# Mutating a minibinder against a ferritin-like protein

The target was a ferritin-like domain-containing protein from Roseobacteraceae, possibly a single domain of it: MKQRAALCDALCHVLGNTCRMARTTKSYEWNVEGPGAEVARQCFREQARELDDIIDPIAKQVLSLGLRPVLDYSDGVVLINPPTAHDIPELSNMVSTLRRGHKQAALSVSAALDVARDADEMPAVGFLGAMITVHRLHRHRLSLLILENR

The starting design was a 64-residue minibinder: IDYDALLDDDADDDPDAQTDDALAERLRILLGFLARPGAEEKYPVLSRAAKIYVIAIRRRRARR

Modelled complex:
Amino acid sequence: MKQRAALCDALCHVLGNTCRMARTTKSYEWNVEGPGAEVARQCFREQARELDDIIDPIAKQVLSLGLRPVLDYSDGVVLINPPTAHDIPELSNMVSTLRRGHKQAALSVSAALDVARDADEMPAVGFLGAMITVHRLHRHRLSLLILENR
Amino acid sequence: IDYDALLDDDADDDPDAQTDDALAERLRILLGFLARPGAEEKYPVLSRAAKIYVIAIRRRRARR
Repeated sequence: MKQRAALCDALCHVLGNTCRMARTTKSYEWNVEGPGAEVARQCFREQARELDDIIDPIAKQVLSLGLRPVLDYSDGVVLINPPTAHDIPELSNMVSTLRRGHKQAALSVSAALDVARDADEMPAVGFLGAMITVHRLHRHRLSLLILENR
Repeated sequence: IDYDALLDDDADDDPDAQTDDALAERLRILLGFLARPGAEEKYPVLSRAAKIYVIAIRRRRARR
């Protein structure tokens, strides 16, 4: 009972981080400009889609524990001040932010994996392990955007 | 631009920079999950990830 509640809490953090990453990546898809923007836009579009595709599966892991997935983030706080053109990060800064975000998300997933293993929830262990590989591959693809643009 | 600082830790993320044992382990995790009925259709991102590691393994073998 207590181990299931701890796993549920860890999965909800993973869910929130995944949602945040997907939204940030999508925002960068809309806003990227300059040299390399077309290749980067395609990368961001694909990565946002892939992150979106694992949101529902994370929530279903929580449901399978007999608990309810709840996000307590308010989207209104994120959208308060519309940016000007000067507020849009350069591509290298977008890549840096996304690479850092994937590293943080992977750490959150790893923490949830440890909790799942302690609770002997092996389907969750497998899924969370697979998620770590997605973050690694996303981070590497983002690195290639910088190397391809020099 | 300081590319070394920007790309810190990329070696862990690069499939071609992994040892044979690390590639096999990452692929085993993905394939173990994908063996579940319907998983390949339900999780296309994981199927793509597994394909990337298979390709990396094949590239490694072709150099040998």

The site lay on the target's helices. The binder's acidic first helix faced target Arg99, Lys103, Arg136, Arg139 and His140, while its second and third helices covered a largely nonpolar patch including target Phe127, Ala130, Val134 and Leu137.

All structures and binding outcomes here were predictions drawn from modeled interfaces, with nothing measured. Each mutant was made from, and compared with, the best design so far, called the working design.

## Contacts from the three binder helices

Glutamate in place of Asp9 gave a far better predicted binder. Aspartate had formed a salt bridge with target Lys103, whereas glutamate, one methylene longer, paired with target Arg99. Binder Leu6 gained packing against target Arg99 and Leu147, and binder Asp10 against target His140, so the longer reach may have seated the whole helix better. This mutant became the working design.

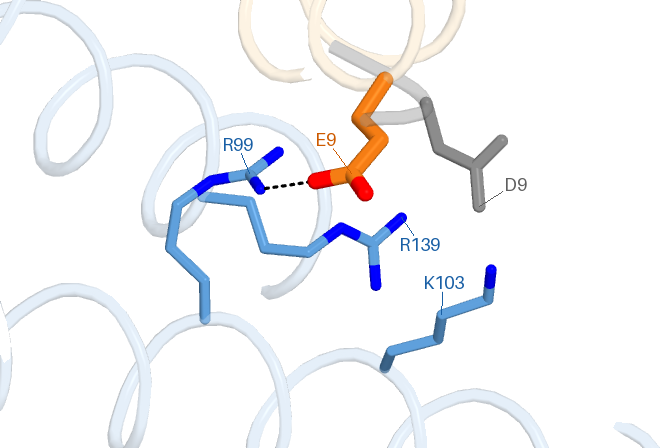
Glutamate in place of Asp9, with the old side chain gray, the new one orange, and target Arg99, Lys103 and Arg139 blue. Each close-up shows one of several predicted models, with close polar atoms joined by dashes; only those that persist from model to model count as bonds in the text.

With tyrosine in place of Arg26, predicted affinity fell sharply. Arginine had lain against target Arg136 despite their like charges, and tyrosine kept that packing without the repulsion. However, binder Leu6 lost contact with target Arg99, Ile146 and Leu147, which may have outweighed any local relief.

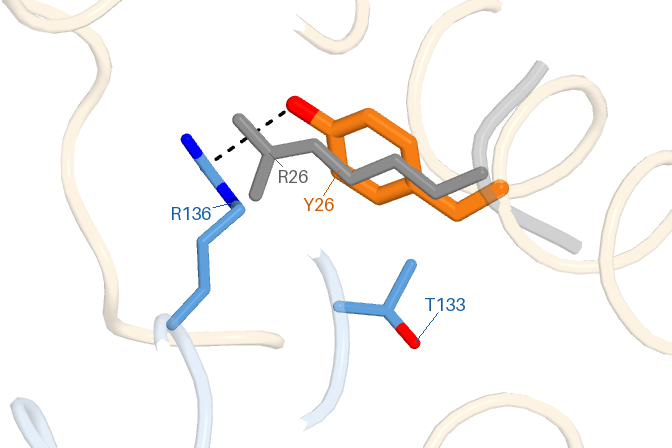
Tyrosine in place of Arg26, with target Thr133 and Arg136.

Tryptophan in place of Val45 underperformed in silico. Valine had packed against target Glu50 and Val134, and the larger ring also reached Asp53 and Ile54. Binder Tyr43 lost its contact with target Phe127, suggesting that the bulk disturbed neighboring packing.

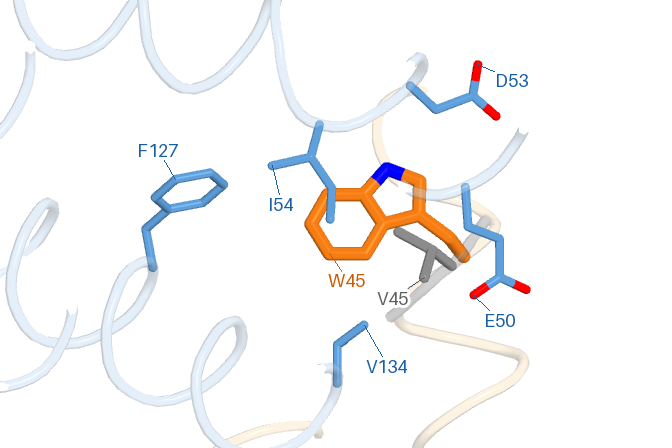
Tryptophan in place of Val45, with target Glu50, Asp53, Ile54, Phe127 and Val134.

## Nonpolar contacts along the site

Serine in place of Leu6, together with leucine in place of Phe33, made a much poorer predicted binder. Leu6 had rested on target Arg99, Ser143, Ile146 and Leu147, but the small, polar serine only grazed Arg150. Leucine at position 33 kept target Phe127 and lost Gly126. Both mutations removed nonpolar surface, and their effects could not be separated.

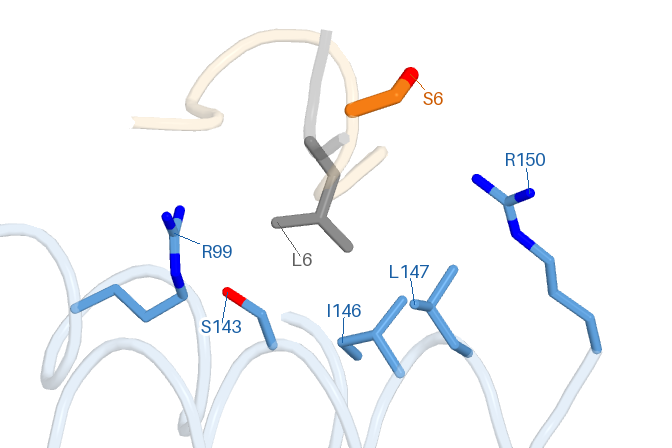
Serine in place of Leu6, with target Arg99, Ser143, Ile146, Leu147 and Arg150.

Phenylalanine in place of Arg36, combined with asparagine in place of Val45, was far inferior by the score. Arg36 had only brushed target Pro123, and phenylalanine found no stable partner. Asparagine retained target Glu50 but lost Val134, plausibly because an amide suits that nonpolar neighbor poorly. Either mutation could have been responsible.

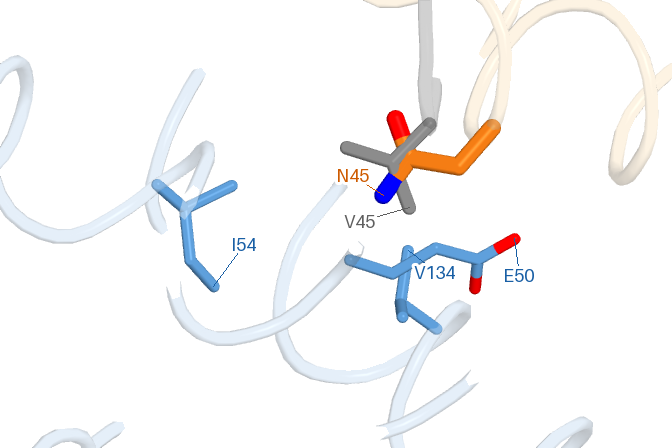
Asparagine in place of Val45, with target Glu50, Ile54 and Val134.

Alanine in place of Val45 greatly decreased predicted affinity. The complex could no longer be modeled with confidence, so the new contacts were unknown. A lone methyl group was probably too small to fill valine's space against target Glu50 and Val134.

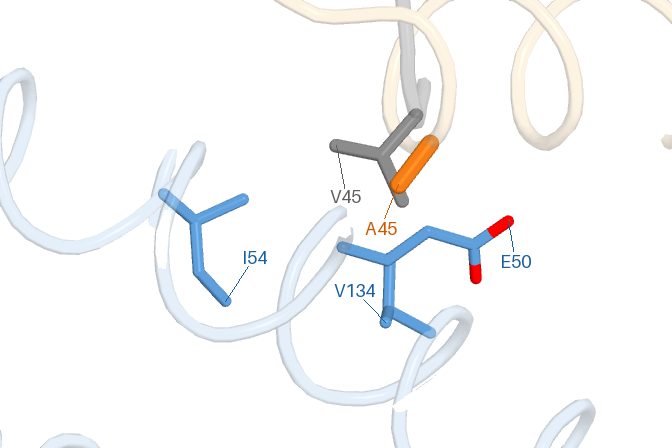
Alanine in place of Val45, with target Glu50, Ile54 and Val134.

## Around the first helix and its loop

Proline in place of Asp14 underperformed badly in silico. This loop aspartate had packed against target His140, and the mutant had no reliable placement. Proline removes the charge and restricts the backbone, either of which might have unsettled the loop.

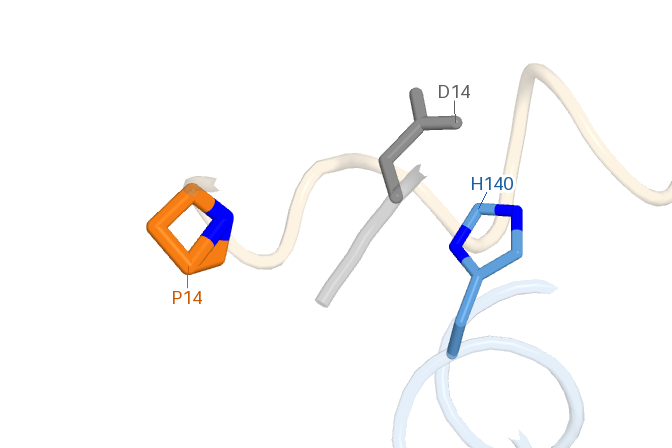
Proline in place of Asp14, laid onto the earlier design's pose, with target His140.

Predicted affinity was much lower with arginine in place of Leu6 and lysine in place of Leu46. The leucines had touched the target around Leu147 and at Ala130, respectively, and no dependable binding geometry emerged without them. Burying positive charge was probably costly, although neither mutation was tested alone.

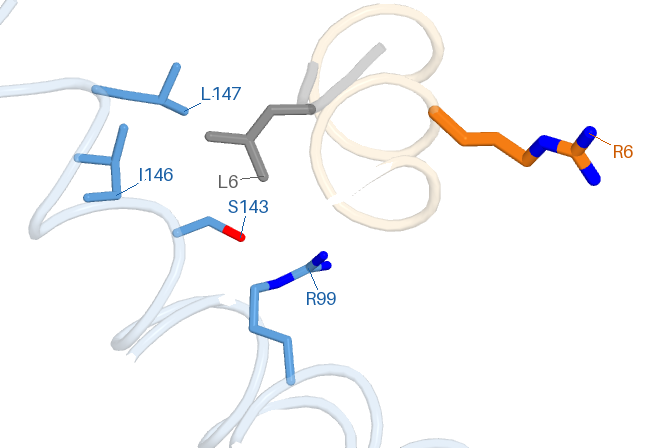
Arginine in place of Leu6, laid onto the earlier design's pose, with target Arg99, Ser143, Ile146 and Leu147.

Asparagine in place of Asp12 produced a far poorer predicted binder. Its position on the target was uncertain, yet the aspartate had made only marginal contact with target Arg136. Negative charge may have mattered near this basic surface, but direct contacts did not explain so large a loss.

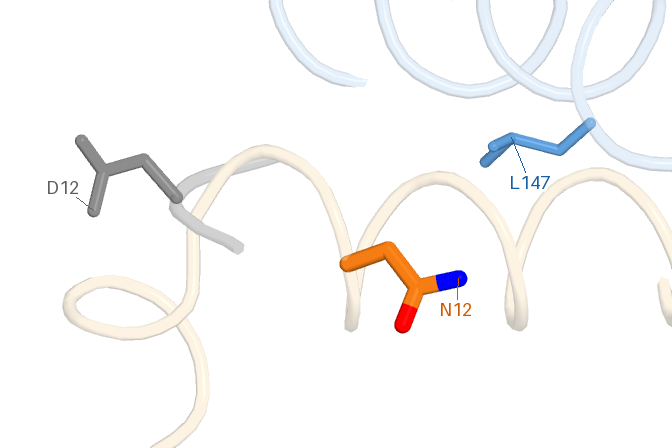
Asparagine in place of Asp12, laid onto the earlier design's pose, with target Leu147.

Phenylalanine in place of Leu6 lowered predicted affinity steeply. Leucine's fit among target Arg99, Ser143, Ile146 and Leu147 gave way to a complex that could not be confidently modeled. Since both side chains are nonpolar, size and shape seemed to matter here too.

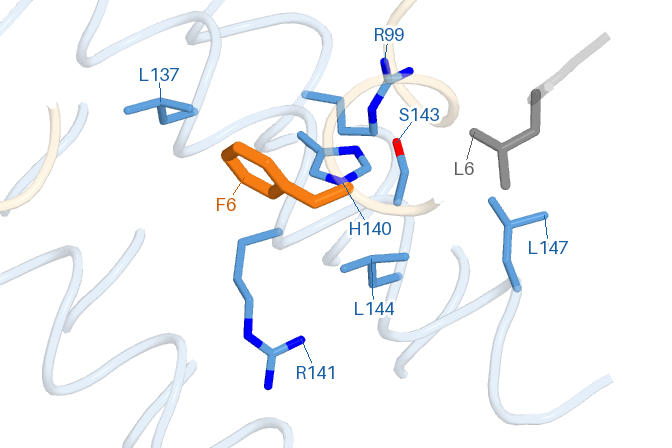
Phenylalanine in place of Leu6, laid onto the earlier design's pose, with target residues including Arg99, His140, Ser143 and Leu147.

The mutant with asparagine in place of Glu9 was markedly inferior by the score. The salt bridge to target Arg99 vanished, and the shorter, neutral side chain made no lasting contact. Binder Leu6 also let go of target Arg99 and Leu147. Taken with the aspartate result, this suggested that position 9 needed reach, and probably charge as well.

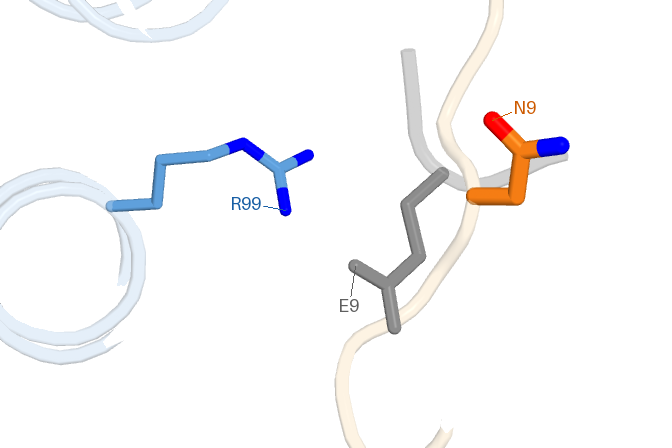
Asparagine in place of Glu9, with target Arg99.

Aspartate in place of Tyr3, paired with glutamine in place of Arg26, caused a large drop in predicted affinity. Tyrosine's packing on target Ile146 and Arg150 disappeared, while glutamine traded the contact with target Arg136 for a hydrogen bond to Thr133. Binder Asp10 gained a salt bridge to target Arg139 but lost His140. The new polar contacts apparently did not compensate, and the loss could not be assigned to one mutation.

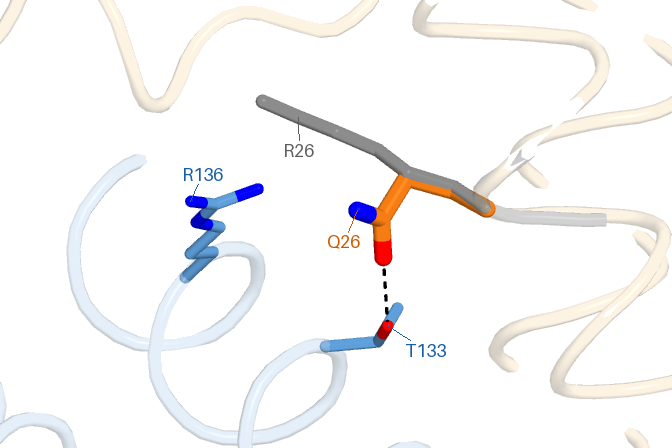
Glutamine in place of Arg26, with target Thr133 and Arg136.

## The second and third helices

Isoleucine in place of Val45 gave a poorer predicted binder. It touched the same target residues, Glu50 and Val134, so the contacts offered no explanation. With smaller and larger side chains both faring worse, valine seemed the closest fit.

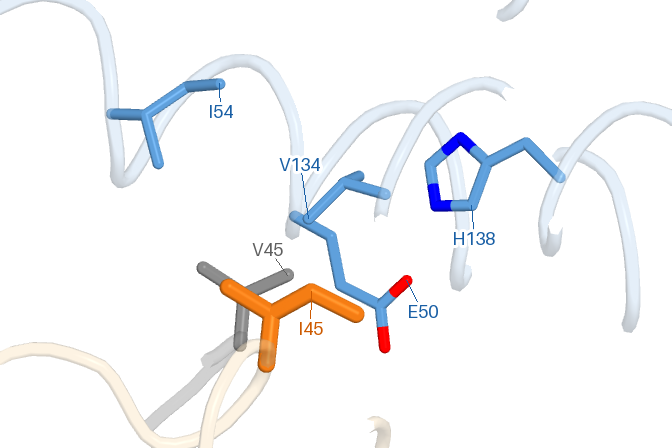
Isoleucine in place of Val45, with target Glu50, Ile54, Val134 and His138.

Valine in place of Ile29 decreased predicted affinity. Both packed on target Gly129, but binder Tyr3 lost target Ile146, and binder Asp13 lost a salt bridge to target Arg99. Shortening the side chain may have altered how the binder sat.

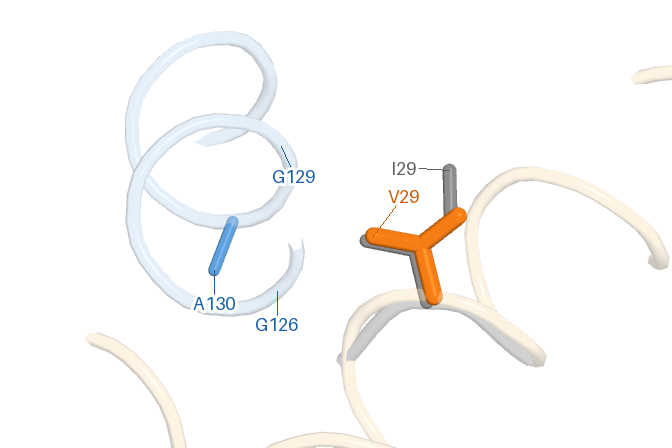
Valine in place of Ile29, with target Gly126, Gly129 and Ala130.

Glutamate in place of Leu27, together with threonine in place of Ser47, outperformed the working design in silico. Neither position made sustained contact with the target before or after, but the binder shifted. Its Leu6 left target Arg99 and packed on Leu137 and His140, its Glu9 gained a salt bridge to target Arg139, and its Tyr3 left target Ile146 and Arg150. The benefit was presumably indirect and could not be credited to either mutation alone. Both were carried into the new working design.

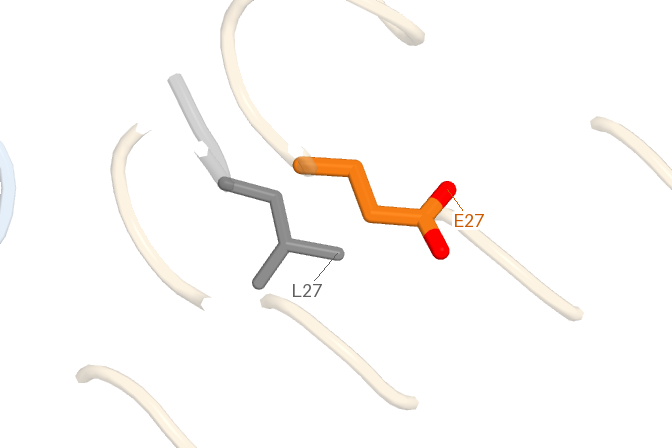
Glutamate in place of Leu27, with the old binder laid onto the new pose and no target residue close enough to draw.

Threonine in place of Ala49 left predicted affinity essentially unchanged. Alanine had packed on target Thr133 and Val134. Threonine kept both, added a hydrogen bond to Thr133 and reached Leu137, but binder Val45 lost target Val134. These changes may have canceled out, and alanine was retained.

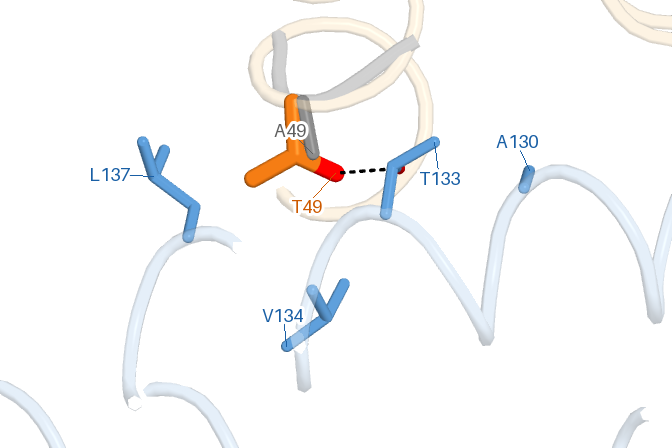
Threonine in place of Ala49, with target Ala130, Thr133, Val134 and Leu137.

## The interface as a whole

The best design, a far better predicted binder than the start, carried Glu9, Glu27 and Thr47: IDYDALLDEDADDDPDAQTDDALAERERILLGFLARPGAEEKYPVLTRAAKIYVIAIRRRRARR

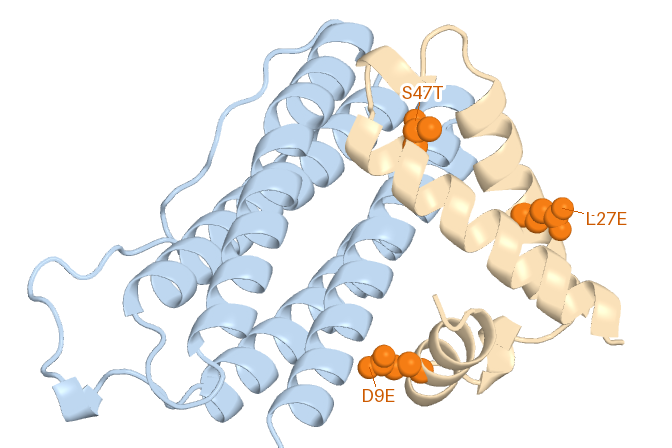
The final complex, with the target pale blue, the binder pale orange, and side chains that differ from the start as orange spheres.

The predictions favored acidic side chains facing the target's basic patch. Binder Glu9 reached target Arg99 and Arg139 and hydrogen-bonded to His140 and Ser143, while binder Asp13 paired with target Lys103 and Arg139. Keeping aspartate at binder positions 12 and 14 was also favored.

Elsewhere, they favored well-fitted nonpolar side chains. Binder Leu6 ended against target Leu137 and His140. Binder Leu30, Phe33, Tyr43 and Leu46 covered the region around target Phe127 and Ala130, and binder Ile52 and Tyr53 met target Leu137. Valine was preferred at binder position 45, against target Glu50, Ile54 and Val134, as was isoleucine at 29.

The changes to avoid, by these predictions, were neutralizing the first helix's acids at 9 and 12, putting proline at 14, resizing side chains at 6, 29 or 45, and making the packing residues polar. Binder Arg26 was better kept than exchanged for tyrosine, despite the like charge of target Arg136.